The binder covered a largely hydrophobic surface of the chemotaxis protein CheW from Paenibacillaceae, made up of a long loop, neighbouring strands and the end of the chain. All structures and effects on binding described here were computed, and none was measured.

Target sequence: MLLEQTQFIEFQIDQERYAFYIEDVQEIIKIQVLKQFPHAIPYVKGVINLRGQIVPVVSLRGLFHYREVEPTKDTRIIFVNHNNSIIGVIVDEVQRVASFSTIQPPPEKVGDMKGSTFVGIGVAEDGLVAIIRIGQIL

Starting binder, a 78-residue minibinder: MTKEELKKKLKELLKQGKIDEIKKLIEENLDTFRENLKELFAEQGGDEFTDEELDTFIKMMMAFDPVLVFLVRQIINQ

The target's loop ran from K35 to V44, with I54, P56 and I87 nearby and L138 at the C-terminus. The binder met this surface with helices 3 to 5 and their connecting loops. Each variant was made from the best design so far and compared with it.

## Variant 1

The F57→N/F64→L/F70→L variant probably bound far less strongly. F57 had rested on the target's F37, I41 and V44, F64 on its H82, I87, I134 and L138, and F70 on its P42. The variant could not be placed reliably, perhaps because so much aromatic surface went at once. The replacements were discarded.

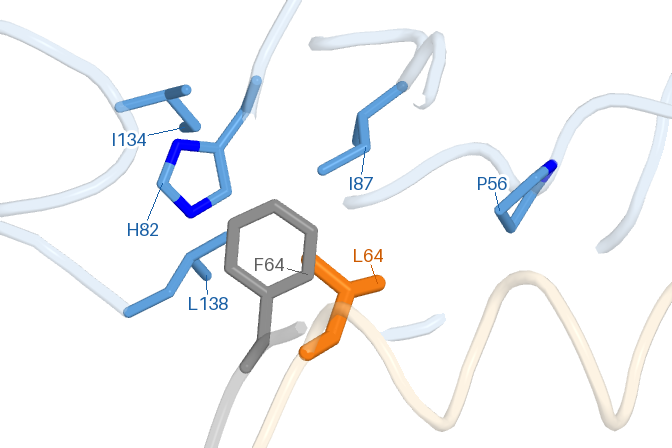
F64→L beside target P56, H82, I87, I134 and L138, with the old side chain gray, the new one orange and target residues blue. Throughout, dashed lines are the polar contacts of just the one model drawn; the text counts only contacts that most of the models share.

## Variant 2

With F49→Y/F64→R/F70→Y, predicted affinity rose greatly. In the loop before helix 4, Y49 kept its packing on target K35 and F37 and added a hydrogen bond to the Q36 backbone. R64 left the hydrophobic patch, lying against target Y43 and bonding to the I137 backbone, while Y70 met target I41 instead of P42. The new hydrogen bonds may have helped, but the whole pose also shifted. All three replacements were carried forward.

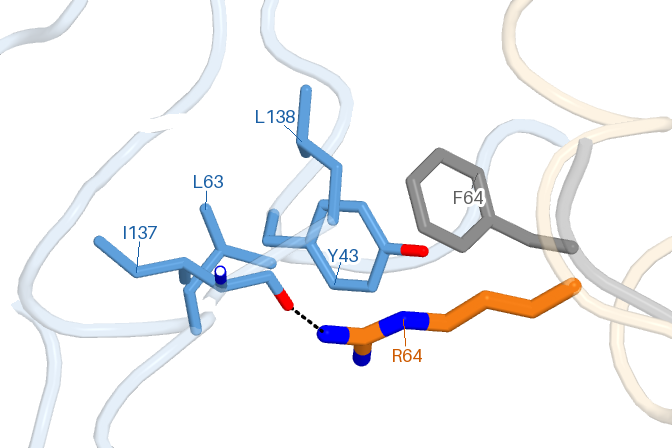
F64→R near target Y43, L63, I137 and L138, with the old binder laid onto the new pose.

## Variant 3

The binder with D47→E/T56→V/Q74→E was predicted to outbind the best design so far. E47 still lay against target K35. On helix 4, V56 touched the same target residues as threonine had (V47, I54 and P56), but offered them a methyl in place of a hydroxyl, plausibly a better match. E74 turned a glancing contact with target H39 into a hydrogen bond, and the binder's Y70 bonded to that histidine's backbone. The set was kept.

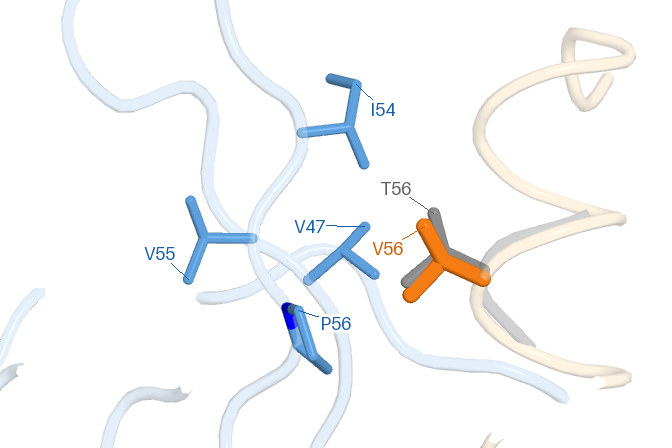
T56→V with target V47, I54, V55 and P56.

## Variant 4

The F57→M/M60→F/R64→F variant probably bound about as strongly. M57 kept target F37 and traded A40 for V44 and V47, while the larger F60 extended to target V58 and L138. F64 returned to the hydrophobic patch, giving up the bond to the target's I137 backbone. Gains and losses may have cancelled, and the variant was not adopted.

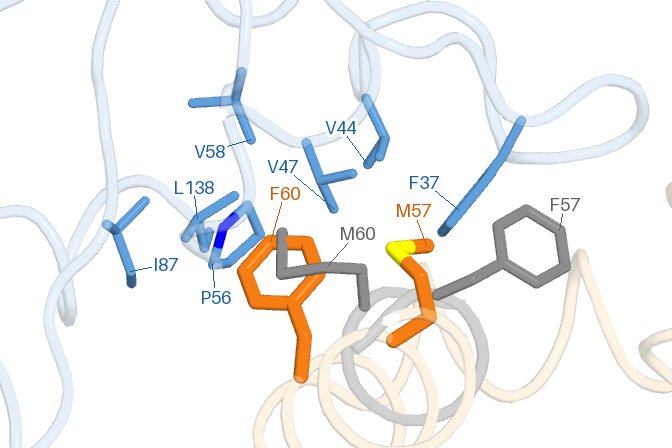
M60→F and F57→M among target F37, V44, V47, P56, V58, I87 and L138.

## Variant 5

For E53→K/M60→F/R64→G, the computed affinity was much lower. No dependable pose emerged. E53 on helix 4 had formed a salt bridge with target K35, so lysine could have turned attraction into repulsion, and G64 had no side chain to reach target I137. F60, tolerated in variant 4, seemed a less likely cause. None was retained.

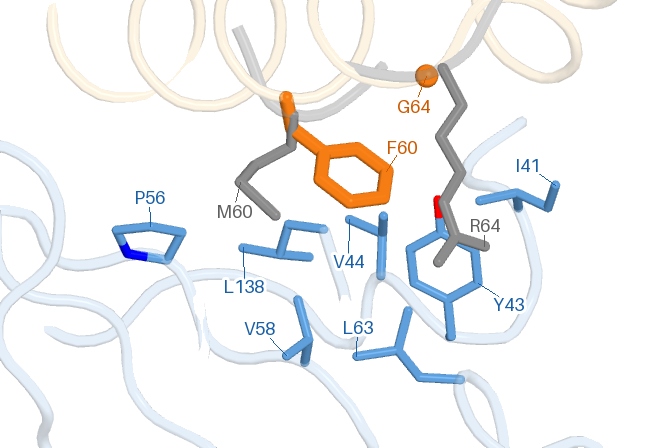
M60→F and R64→G near target Y43, V44, P56, V58 and L138, with the variant laid onto the earlier design's pose.

## Variant 6

The binder with M60→L/Q78→N matched the best design so far in the prediction. L60 still covered target V44 and P56 but no longer reached I87, a contact that seemed dispensable. The binder's terminal residue had no stable contact in either form. Neither replacement was taken up.

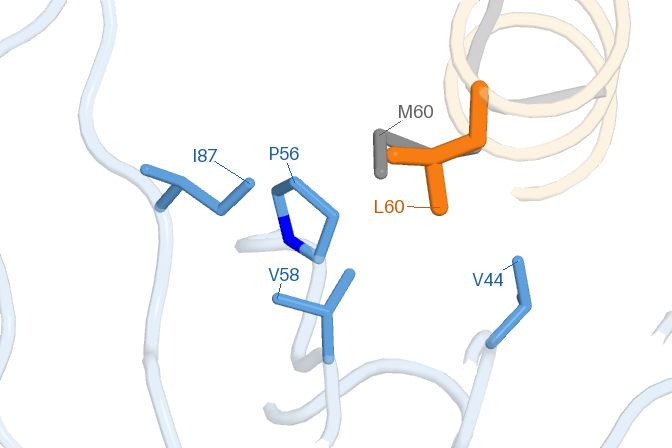
M60→L facing target V44, P56, V58 and I87.

## Variant 7

The E53→W/K59→N/R64→M variant probably bound far more weakly. Tryptophan could not supply the salt bridge to target K35, nor methionine the side-chain bond to the I137 backbone, whereas K59 had only grazed target S85. With no reliable pose, these explanations remained inferences. The variant was dropped.

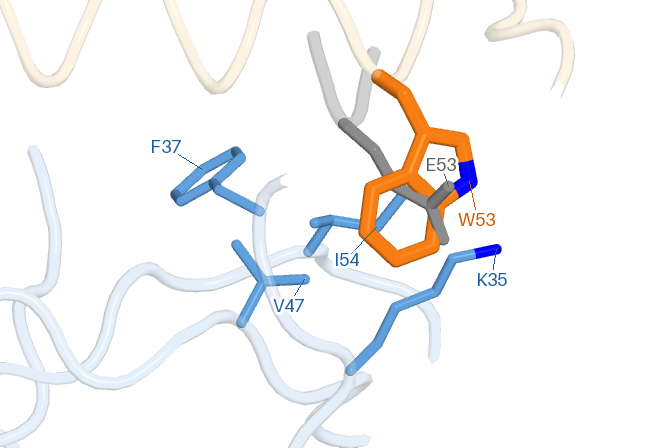
E53→W next to target K35, F37, V47 and I54.

## Variant 8

With E52→Q/F57→Y/E74→Q, expected affinity fell sharply. Q52 nearly lost touch with target I54, while Q74 kept the bond to H39. Y57 preserved its packing on target F37 and A40 and bonded to the H39 backbone, as the binder's Y70 lost its own bond there. Removing two negative charges or burying a hydroxyl may have been costly, but the contacts did not account for so large a drop. The replacements were discarded.

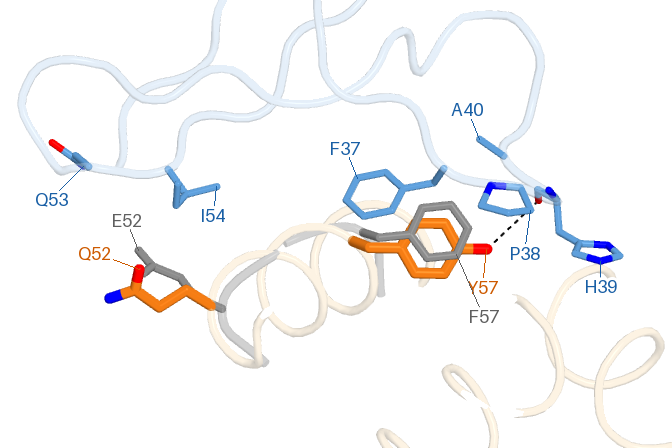
F57→Y and E52→Q with target F37, P38, H39, A40, Q53 and I54.

## Variant 9

The binder with N36→I/P66→D outperformed the best design so far in the model. Position 36 on helix 3 made no lasting target contact before or after. P66, near the start of helix 5, had also lacked one in the current pose, but D66 packed on target I41 and Y43 and hydrogen-bonded to Y43. That made it the likelier contributor, though it was not tested alone. The binder's K59 also gained a bond to target S85. Both replacements were kept.

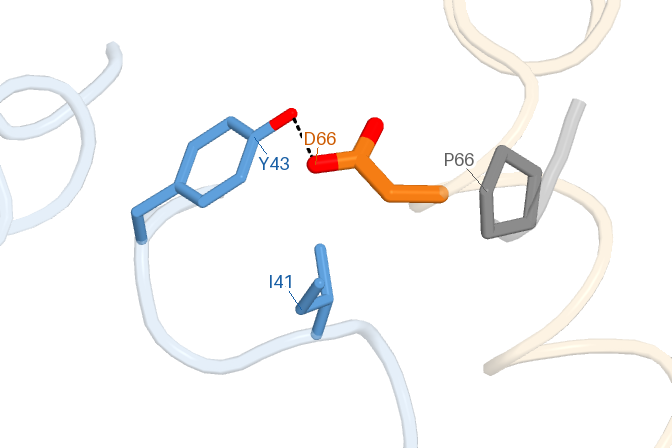
P66→D beside target I41 and Y43.

## Variant 10

The Y49→K/M60→F/E74→W variant probably bound much less strongly. Its placement on the target was uncertain. K49 removed the ring that had lain on target K35 and F37 and put a positive charge near that lysine, while W74 removed an acidic partner of target H39. Either seemed a likelier cause than F60. The set was not retained.

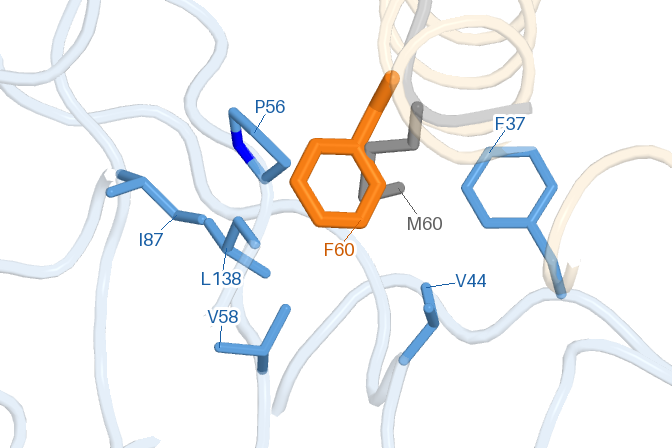
M60→F among target F37, V44, P56, V58, I87 and L138.

## Variant 11

After E48→K/F57→L/K59→G, predicted affinity was lowered. K48 kept the hydrogen bond to target K35, which used the binder's backbone. L57 held target F37 but exchanged A40 and V44 for I41. G59 lost the bond to target S85 and may also have loosened helix 4, since glycine favors helices poorly. These replacements were left behind.

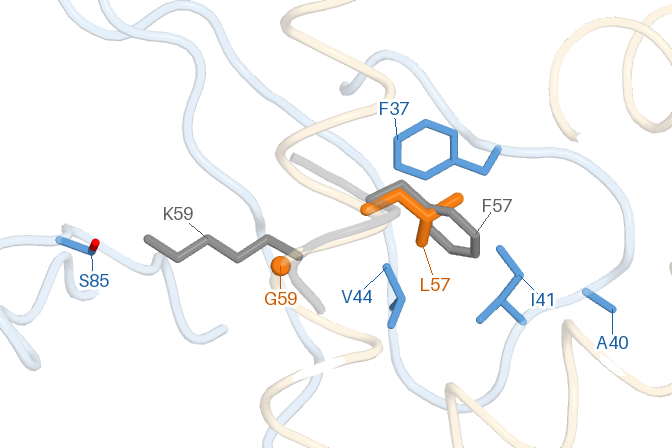
F57→L and K59→G with target F37, A40, I41, V44 and S85.

## Variant 12

The binder with F41→Y/D66→V/Y70→I was predicted to fall far short of the best design so far. Y41 packed on target F37 and P38 as before. V66, however, lost hold of target I41 and Y43, and I70 only brushed I41 where tyrosine had covered H39 through P42. Helix 5 thus lost much of its grip on the loop, a plausible reason for the drop. The variant was discarded.

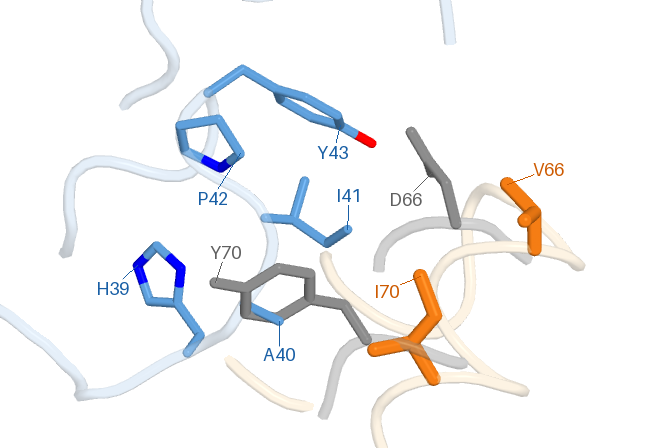
Y70→I and D66→V along target H39, A40, I41, P42 and Y43.

## Variant 13

The Y49→V/K59→P/L71→R variant probably bound far less tightly. No trustworthy pose was found. Valine lacked the tyrosine's reach to target K35, Q36 and F37, and proline, besides removing the bond to target S85, could have distorted helix 4. L71 had made only marginal contact with target H39. None was carried forward.

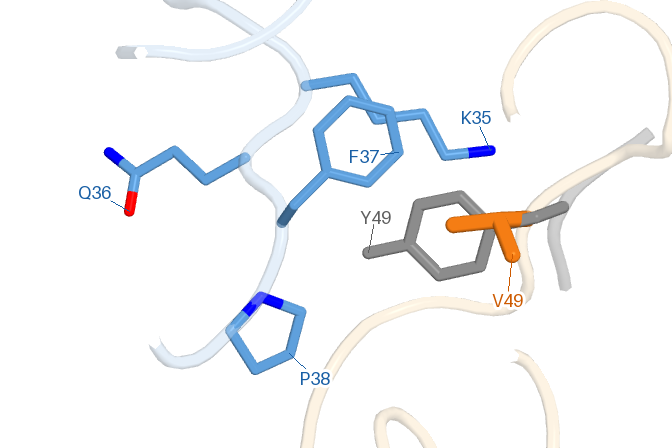
Y49→V beside target K35, Q36, F37 and P38.

## Variant 14

With L6→M/Q78→N, modelled affinity was essentially unchanged. Position 6 on helix 1 stayed out of the interface, and position 78 only skimmed target H39 in either form, so little effect would be expected. The best design so far stood.

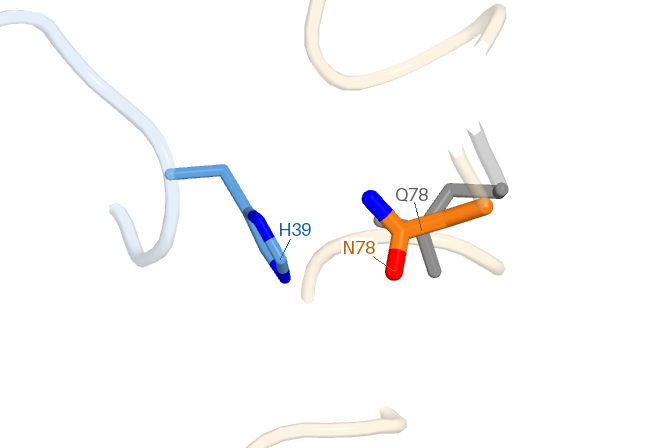
Q78→N near target H39.

## Variant 15

The binder with Q44→G/Q78→N was predicted to bind on a par with the best design so far. In the loop after helix 3, Q44 had no persistent contact, and G44 just grazed target P38. N78 remained peripheral. The binder's E43 lost its bond to target H39 without evident cost. The variant was not adopted.

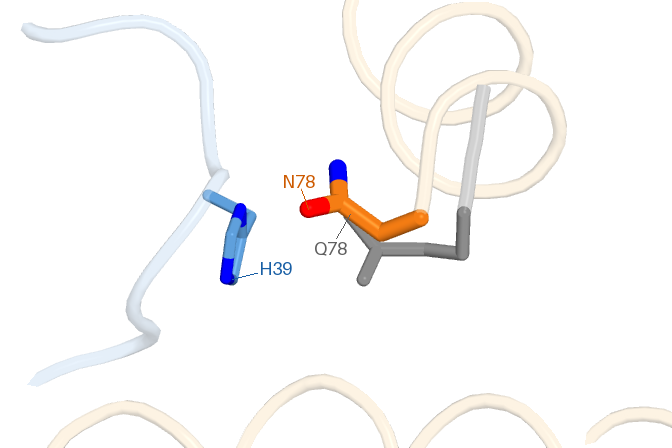
Q78→N and the target's H39.

## Variant 16

The F57→M/D65→E variant probably bound about equally well. M57 kept target F37 but lost A40 and V44, and position 65 made no steady contact either way. As in variant 4, methionine seemed an adequate hydrophobic substitute for the ring. Neither replacement was kept.

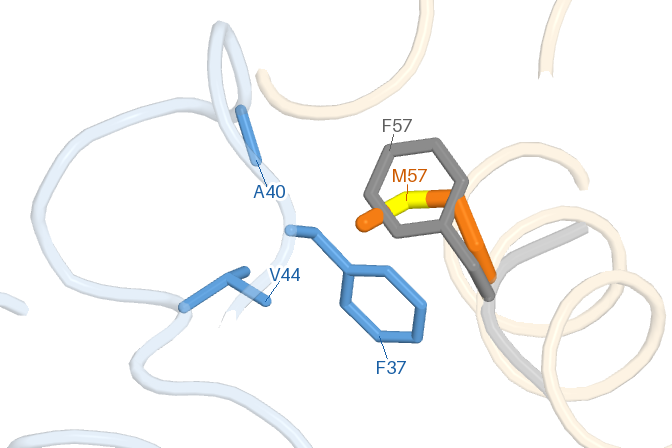
F57→M with target F37, A40 and V44.

## What the predictions favored

The best design overall was variant 9, predicted to bind far more strongly than the start and with a confidently modelled interface. It carried N36→I/D47→E/F49→Y/T56→V/F64→R/P66→D/F70→Y/Q74→E.

Final sequence: MTKEELKKKLKELLKQGKIDEIKKLIEENLDTFREILKELFAEQGGEEYTDEELDVFIKMMMARDDVLVYLVREIINQ

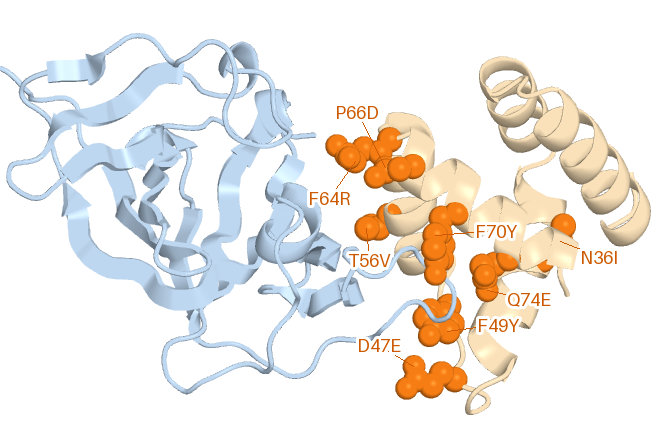
The final complex, with the target pale blue, the binder pale orange and side chains that differ from the start as orange spheres.

The predictions favored a hydrophobic centre, with binder F41 on target F37 and P38, V56 on V47, I54 and P56, and F57 and M60 over F37, V44 and P56. Methionine was tolerated at binder position 57, as were leucine and, in one combination, phenylalanine at 60.

Around that centre, they favored tyrosines and charged groups. Binder Y49 and E53 engaged target K35, Y70 covered H39 through P42, and E74 bonded to H39. Binder D66 and R64 bonded to target Y43, R64 also reached the I137 backbone, and K59 bonded to S85.

They disfavored variants that removed the ring at binder position 49 or 70, removed the acid at 53, 66 or 74, put a polar group at 57, or placed glycine or proline at 59. Every such change came with others, so these are tendencies rather than isolated effects.